# A nanobody against a Cupriavidus substrate binding protein

A surface made of strands, glycine-containing loops and scattered charges poses a chemical problem. Its polar groups are already satisfied by water, so a binder must replace the hydrogen bonds it displaces while finding enough nonpolar surface to bury. Such a site was the subject here, on a tripartite tricarboxylate transporter substrate binding protein from Cupriavidus (possibly a single domain of it).

Target sequence: MGYANNVTLAINKSTFRKLSYRPDNFVPVVLLFKVPNVIAVNNDLPVKTFAELLRYVNDHPGKVTFASPGQGTSGHLTGQLLADRARLTWMHVGYKGSPQAATDVMGGQVNVLIDNMPTILPLIKAGKLRALAVTSLNRSPMLPDLPTIAESGVPGFEGVAWGGLVAPGGTSSDTVARLNAAFNQSLANPALKAKFAALGAEAVGGTPQALSAFAARETVKWAEVVKQAGIEPQ

Starting nanobody: QVQLVETGGGLVQPGGSLRLSCTASGFTFSSKFMTWYRQAPGKQRELVAVIGRSGDYSNYTDSVRGRFTISRDNTKNMVYLQMNSLKPEDTAVYYCNVHNSDSWGQGTQVTVSS

In silico complex, binder last:
């Protein structure tokens, strides 16, 4: 049994010519968590809401950039998904990690930062960046006043990192059911949920079939995004 | 004062190549992202390519990806645009700029025509 994430289960099929593992040789156990991204801007950008950001991008064609911690990261792909779903034109600037991306956005070299909640949240709370939206389907308890993109005119929008548990092929259905039940009991624990929330994550849980269905939908969604972002298979 | 001087434009047939150069002065060149823009007749200026401070990152608009290459030489305060497999729709005045700046040079005309 092992941990697998959205990159392993949904994205790598589209970003590598040859995988060192067989994605279909695993049995799903449980979806553990989702980690939203936050869309934040430089404090000097004349934009205070997500709706204003969309208008600003449309009013400044060819001039707006967004930073991420790197090519193919959740932040990069979420920014491309938003461009597709909201018909935006903006250019990705990839960094070699979150610190440099954040520094450049705080300094005004790049307009927008899209990064995972755990990484960007301290900067938002310190007032060093202005958060405009969260990329999960539901609002985050860590930023309860921050709207989602989904509620802001892009219905169904979800751009999250996530992780789950899988077992080797051939693992018995009884073993999978016992593991699933044990993990769901833990994920329903309010103290554990609070710890996930404090880290900027959402504890999820559910059936093995729900993980499988979610991963399948994520595979299709991100395959198109990877193609449109110009990421060639390695 | 920021000065940007673009050179290397010209008339070329479809499928041909050109290399644009931009000499920059009046600012700390190595501390800035640099961009190439272009403006076709009757159209708004559009971003073509961006390059990071050390040249360790670059990106392109979709219509030129795979055909154009941006590069820089921080010892000479120069940024370049290598344009291959040119098409008539690449016809425009090309400008270099400091990213997110309103300072512009004269640009250099690229005309792709048979």
């Amino acid at each position: 049994m092992g941990y697998a994430n959205n990159v392993t289960l949904a994205i790598n099929k589209s970003t590598f010519r040859k995988l060192s593992y067989r994605p279909d040789n695993f049995v799903p156990v449980v979806l553990l968590f989702k980690v939203p991204n936050v869309i934040a801007v430089n404090n000097d950008l004349p934009v205070k809401t997500f709706a204003e950001l969309l208008r600003y991008v449309n009013d400044h064609p060819g001039k707006v950039t967004f930073a991420s911690p790197g090519q193919g990261t959740s932040g990069h792909l979420t920014g491309q998904l938003l461009a597709d779903r909201a018909r935006l034109t903006w250019m990705h600037v990839g960094y070699k990690g979150s610190p440099q991306a954040a520094t450049d956005v705080m300094g005004g070299q790049v307009n927008v930062l899209i990064d995972n909640m755990p990484t960007i949240l301290p900067l938002i709370k310190a007032g060093k960046l202005r958060a405009l939206a969260v990329t999960s389907l539901n609002r985050s308890p860590m930023l309860p006043d921050l709207p989602t993109i989904a509620e802001s005119g892009v219905p169904g929008f979800e751009g999250v990192a996530w992780g789950g548990l899988v077992a080797p092929g051939g693992t018995s259905s009884d073993t999978v059911a016992r593991l699933n039940a044990a993990f769901n009991q833990s994920l329903a624990n309010p103290a554990l949920k609070a710890k996930f929330a404090a880290l900027g994550a959402e504890a999820v849980g559910g059936t093995p079939q729900a993980l499988s269905a979610f991963a399948a939908r994520e595979t299709v969604k991100w395959a198109e995004v990877v193609k449109q972002a110009g990421i060639e298979p390695q | 004062q920021v000065q940007l001087v673009e050179t290397g434009g010209g008339l070329v047939q479809p499928g041909g190549s050109l290399r644009l150069s931009c000499t920059a002065s009046g600012f700390t060149f190595s501390s800035k992202f640099m961009t190439w823009y272009r403006q076709a007749p009757g159209k708004q200026r559009e971003l073509v390519a961006v390059i990071g401070r050390s040249g360790d990152y670059s990106n392109y608009t979709d219509s030129v990806r795979g055909r154009f290459t941006i590069s820089r030489d921080n010892t000479k305060n120069m940024v370049y645009l290598q344009m291959n497999s040119l098409k008539p729709e690449d016809t425009a005045v090309y400008y270099c700029n400091v990213h997110n700046s309103d300072s512009w040079g004269q640009g250099t005309q690229v005309t792709v025509s048979s």

All structures and outcomes were computed, with no affinity measurements behind them. Numbering runs sequentially along each chain and follows no antibody scheme. Each variant carried one mutation in the nanobody and was compared with the parent sequence, meaning the best design up to that point.

## CDR2 and CDR3 across the site

With Y57W in CDR2, computed binding went down. The tyrosine had lain against the target's H92–G94 strand and hydrogen-bonded to the backbone of H92 and G94, whereas the tryptophan variant could not be docked reliably. Tryptophan is larger and lacks the hydroxyl, so it may have matched neither the shape nor the polar groups of the strand.

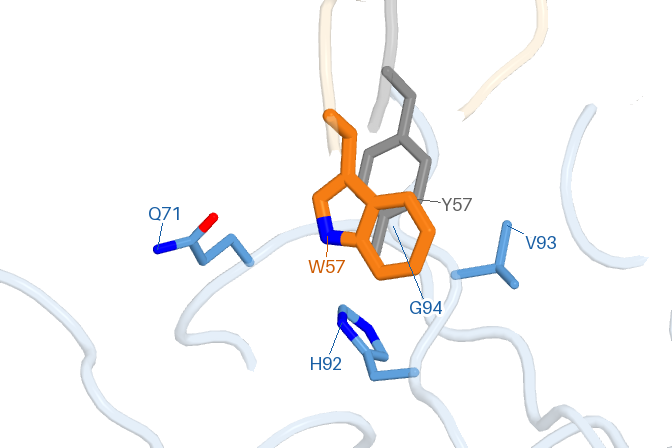
Y57W is shown near target Q71, H92, V93 and G94, with the old side chain in gray, the new one in orange and target residues in blue. Dashes in these pictures mark polar contacts in a single prediction; the discussion ignores those that don't recur across predictions.

N100P in CDR3 was predicted to be harmless, though no improvement. Asparagine had hydrogen-bonded to the backbone of target G108 and Q109, while proline made no lasting contact. Those bonds apparently contributed little on balance, or proline's stiffness offset their loss. The parent sequence was retained.

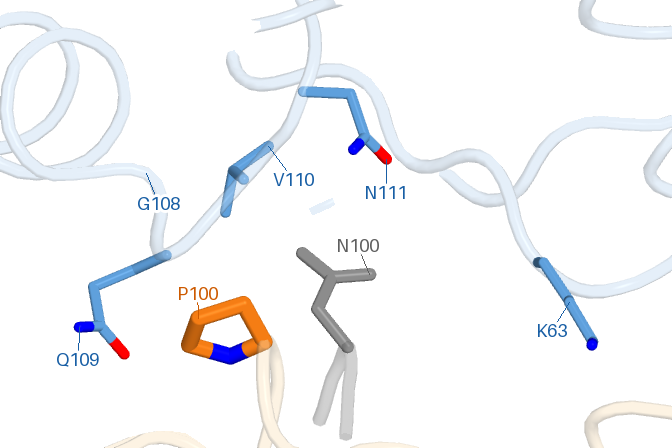
N100P is shown with target K63 and G108–N111.

Next door, H99T came out behind in the prediction. Histidine had rested against target T65 and hydrogen-bonded to it. With threonine there was no dependable model of the complex, leaving it unclear whether the lost contact or a change in CDR3's shape was responsible.

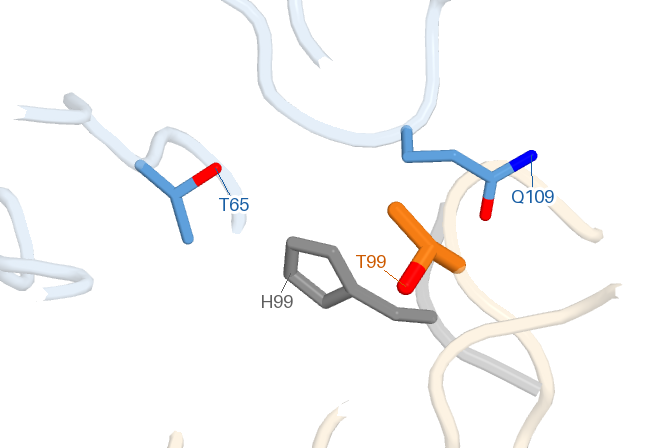
H99T is shown with target T65 and Q109.

Reversing a CDR2 charge with R53E was predicted to be harmful. Arginine had formed a salt bridge with D104 on a target helix, and the glutamate variant found no convincing placement. An attraction had probably become a repulsion between carboxylates.

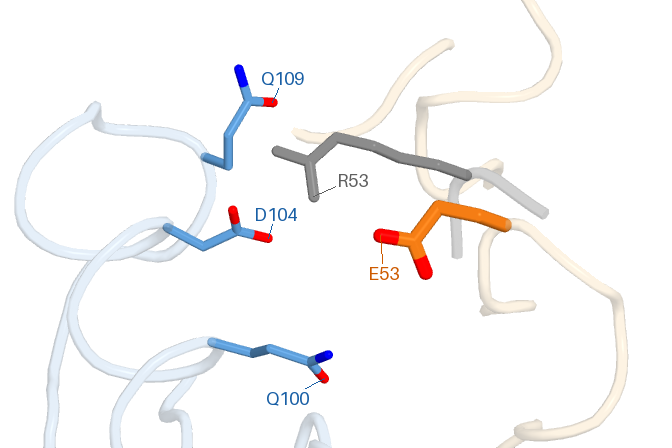
R53E is shown with target Q100, D104 and Q109.

V50S, also in CDR2, lowered computed binding. Valine had touched target M91, and with serine the model no longer settled on a clear arrangement. A small, polar side chain presumably gave the methionine too little hydrophobic cover.

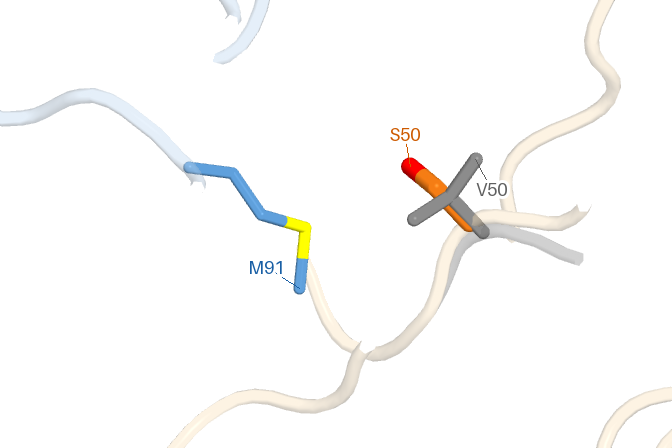
V50S is shown with target M91.

## CDR3 at the G108–Q109 loop, and CDR2 at M91

Computed binding went up with H99P. The histidine's contact with target T65 gave way to proline lying against target Q109, and the nanobody's framework residue L47 gained contact with target K63. The T65 hydrogen bond was therefore dispensable. Since threonine had not helped here, the benefit probably came from proline's ring and its restriction of the backbone. This variant became the parent sequence.

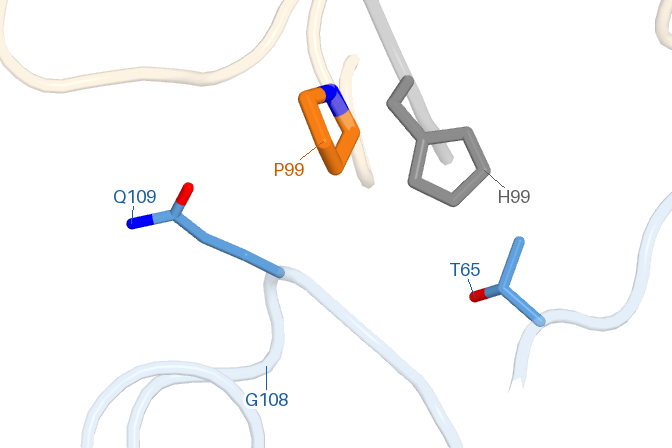
H99P is shown with target T65, G108 and Q109.

N59F in CDR2 came out far behind in the prediction. Asparagine had both touched target M91 and hydrogen-bonded to the backbone of target H92, and the phenylalanine variant yielded no trustworthy complex. Although a neighboring methionine might seem to invite an aromatic ring, phenylalanine could not supply that hydrogen bond and may have been too bulky.

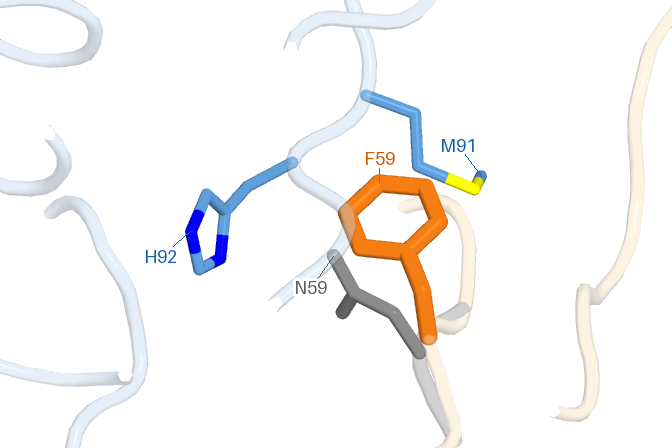
N59F is shown near target M91 and H92, with the variant overlaid on the earlier design's pose.

N100P was then made again, now beside P99, and computed binding rose sharply. Asparagine's hydrogen bond to the backbone of target G108 was replaced by proline nestling against G108 and Q109. The nanobody's F33 and P99 both gained backbone hydrogen bonds to target Q109, and its K32 came to rest against the same residue, while L47 lost its packing against target G62 and K63.

A mutation that had been neutral beside histidine thus behaved very differently beside proline. Consecutive prolines leave a loop few conformations, and this pair plausibly held CDR3 in one that suited Q109. The parent sequence now carried both.

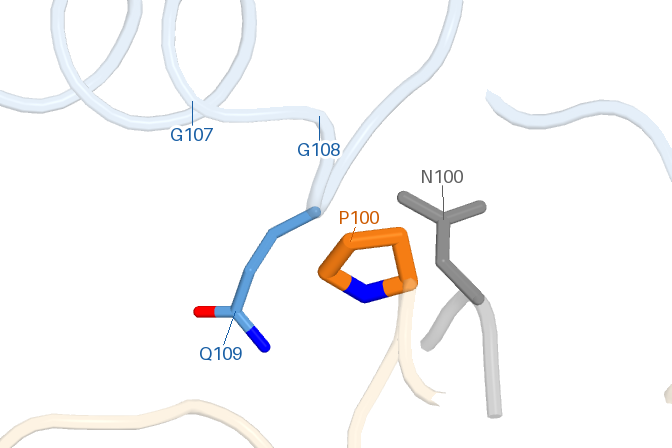
N100P is shown with target G107, G108 and Q109.

V98D, just before the prolines, was predicted to be harmful. Valine had only grazed target Q109, and aspartate kept no consistent contact, although the nanobody's L47 regained its packing against target G62 and K63. So faint a lost contact explained little. The charge may instead have disturbed the base of CDR3.

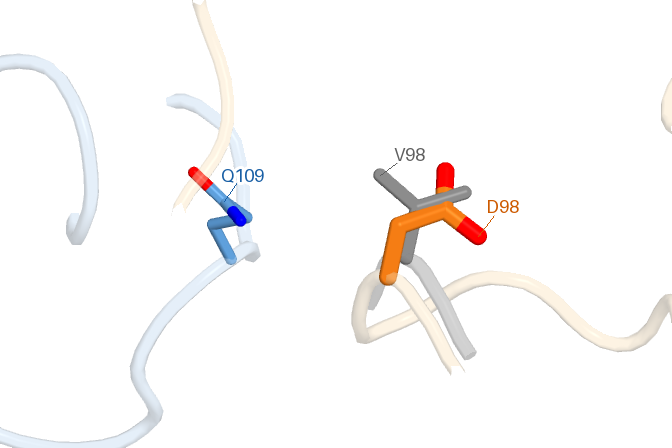
V98D is shown with target Q109.

Computed binding fell steeply with V50E in CDR2. Valine's contact with target M91 was lost along with any reliable docking, probably because a carboxylate is costly to bury against methionine. Together with the serine result, this suggested that position 50 needed a nonpolar side chain.

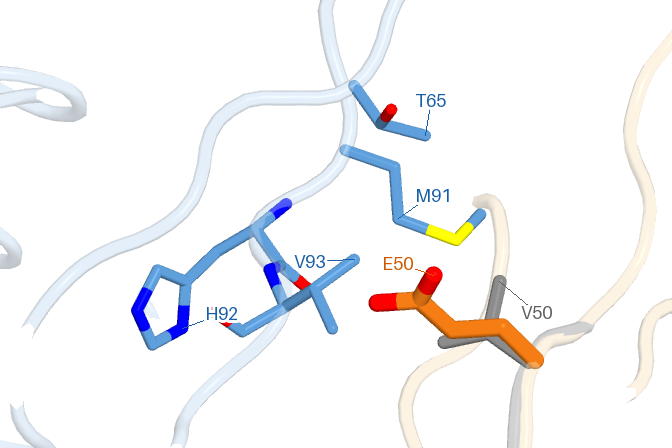
V50E is shown near target T65 and M91–V93, with the variant overlaid on the earlier design's pose.

## Side chains facing the target's loop and strand

P100F in CDR3 left the design far behind in the prediction. Proline had fitted against target G108 and Q109, but the phenylalanine variant had no well-defined position on the target. The mutation both freed the backbone and added bulk, and either could have upset the fit.

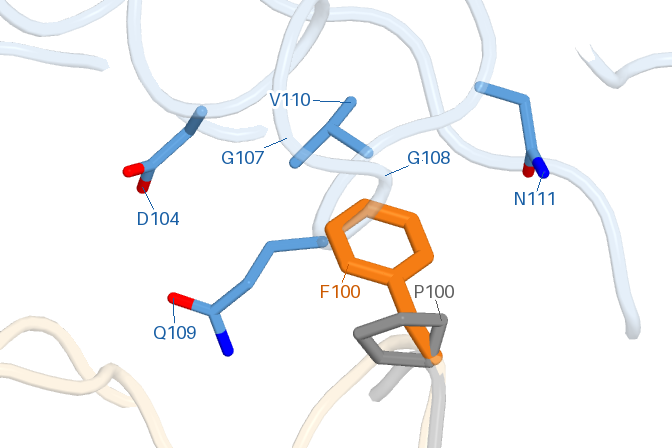
P100F is shown near target D104 and G107–N111, with the variant overlaid on the earlier design's pose.

The much smaller P100A was also predicted to be very harmful. Alanine only brushed target G108, and the backbone hydrogen bonds from the nanobody's F33 and P99 to target Q109 disappeared. In the framework, L47 traded a backbone hydrogen bond with target G62 for packing against it, and R65 reached target G230. Excess bulk could not explain this result, which pointed to proline's role in shaping the loop.

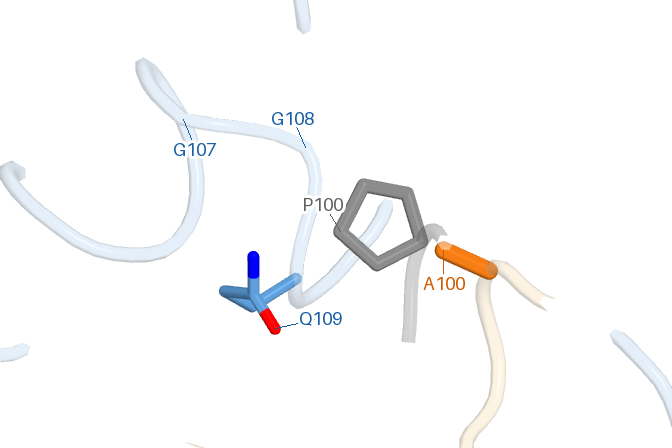
P100A is shown with target G107, G108 and Q109.

Back in CDR2, Y57S sent computed binding down sharply. Tyrosine had covered target H92–G94 and, in this parent sequence, hydrogen-bonded to H92, including its backbone. Serine managed only a hydrogen bond to the backbone of G94, and the nanobody's P100 lost touch with target Q109. Neither a small hydroxyl side chain nor a larger ring had replaced tyrosine, suggesting that its particular combination of ring and hydroxyl mattered.

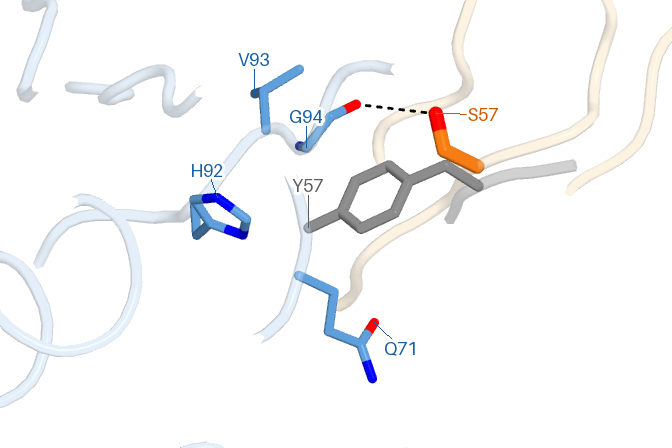
Y57S is shown with target Q71, H92, V93 and G94.

With P100T in CDR3, the predicted loss was large. Threonine still touched target Q109 but no longer packed against G108, and the nanobody's F33 and P99 again lost their backbone hydrogen bonds to Q109. New framework contacts, from Q44 to target P61 and from L47 to target G62, did not compensate. A side chain of roughly proline's size apparently could not stand in for its ring.

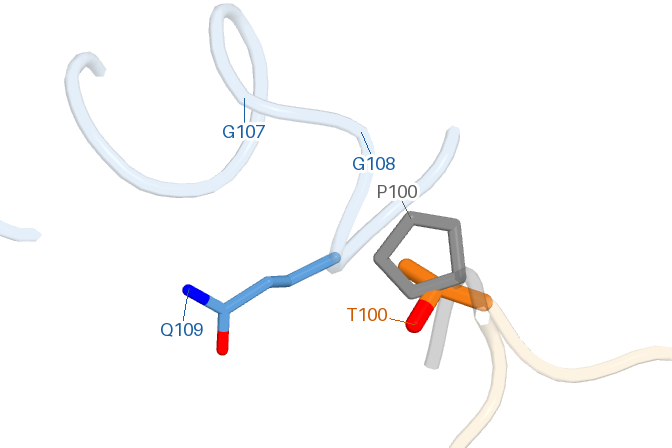
P100T is shown with target G107, G108 and Q109.

## CDR1 and CDR3 around Q109

F33I in CDR1 came out ahead in the prediction. Phenylalanine had touched target V93, Q109 and V110. Isoleucine touched only Q109 and kept the backbone hydrogen bond to it, while the nanobody's V50 gained contact with target V93. The smaller hydrophobic side chain may have let CDR2 settle closer to the strand. This mutation joined the prolines in the parent sequence.

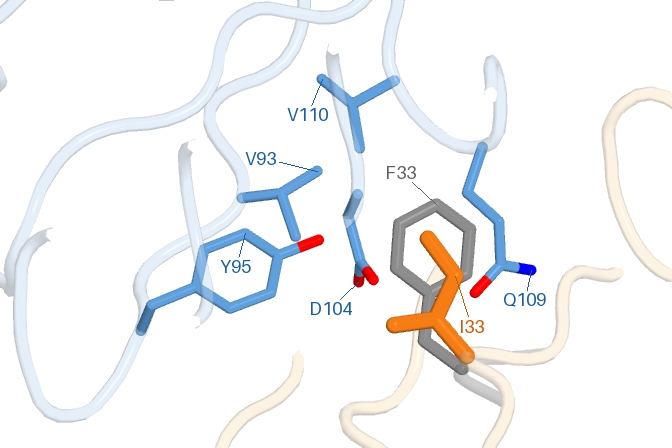
F33I is shown with target V93, Y95, D104, Q109 and V110.

P100Y in CDR3 was predicted to be strongly harmful. Proline had rested on target G108, whereas tyrosine reached G108, Q109 and N111 and hydrogen-bonded to N111. However, the nanobody's K32 lost its contact with target Q109, and P99 lost its backbone hydrogen bond there. The wider reach seemingly came at the cost of the arrangement around Q109, much as with alanine and threonine.

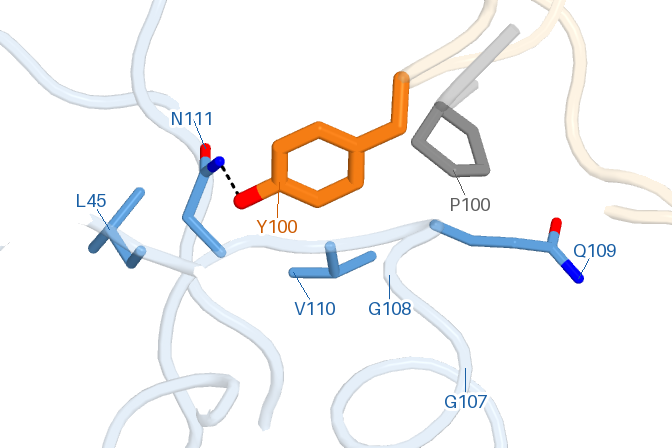
P100Y is shown with target L45 and G107–N111.

## The whole interface

The best design combined F33I, H99P and N100P, and its predicted binding was far better than that of the starting nanobody, with a confidently modelled interface.

Final nanobody: QVQLVETGGGLVQPGGSLRLSCTASGFTFSSKIMTWYRQAPGKQRELVAVIGRSGDYSNYTDSVRGRFTISRDNTKNMVYLQMNSLKPEDTAVYYCNVPPSDSWGQGTQVTVSS

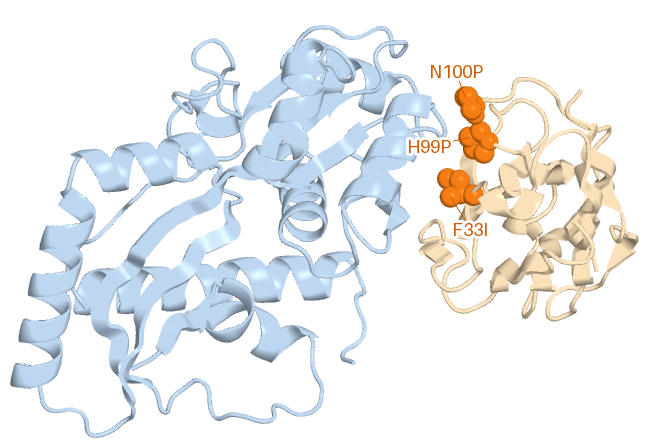
The final complex is shown with the target in pale blue, the nanobody in pale orange and the side chains that differ from the start as orange spheres.

The predictions favored a binder that engaged both the target's M91–G94 strand and its G108–Q109 loop. Along the strand, they favored a nonpolar valine at nanobody position 50, an asparagine at 59 that could hydrogen-bond to the H92 backbone, and a tyrosine at 57 that offered both packing and hydrogen bonding. At the loop, they favored prolines at 99 and 100 and isoleucine over phenylalanine at 33, with residues 33 and 99 making backbone hydrogen bonds to target Q109.

A positive charge at nanobody position 53 suited target D104. The nanobody's D56 also paired with target K96, and its L47 met target G62 and M91, but neither position was varied.

The changes to avoid, on these predictions, were polar or charged side chains at 50, acidic ones at 53 or 98, tryptophan or serine at 57, phenylalanine at 59 and threonine at 99. Once the proline pair was in place, the predictions strongly favored keeping P100, even over a residue that touched more of the target.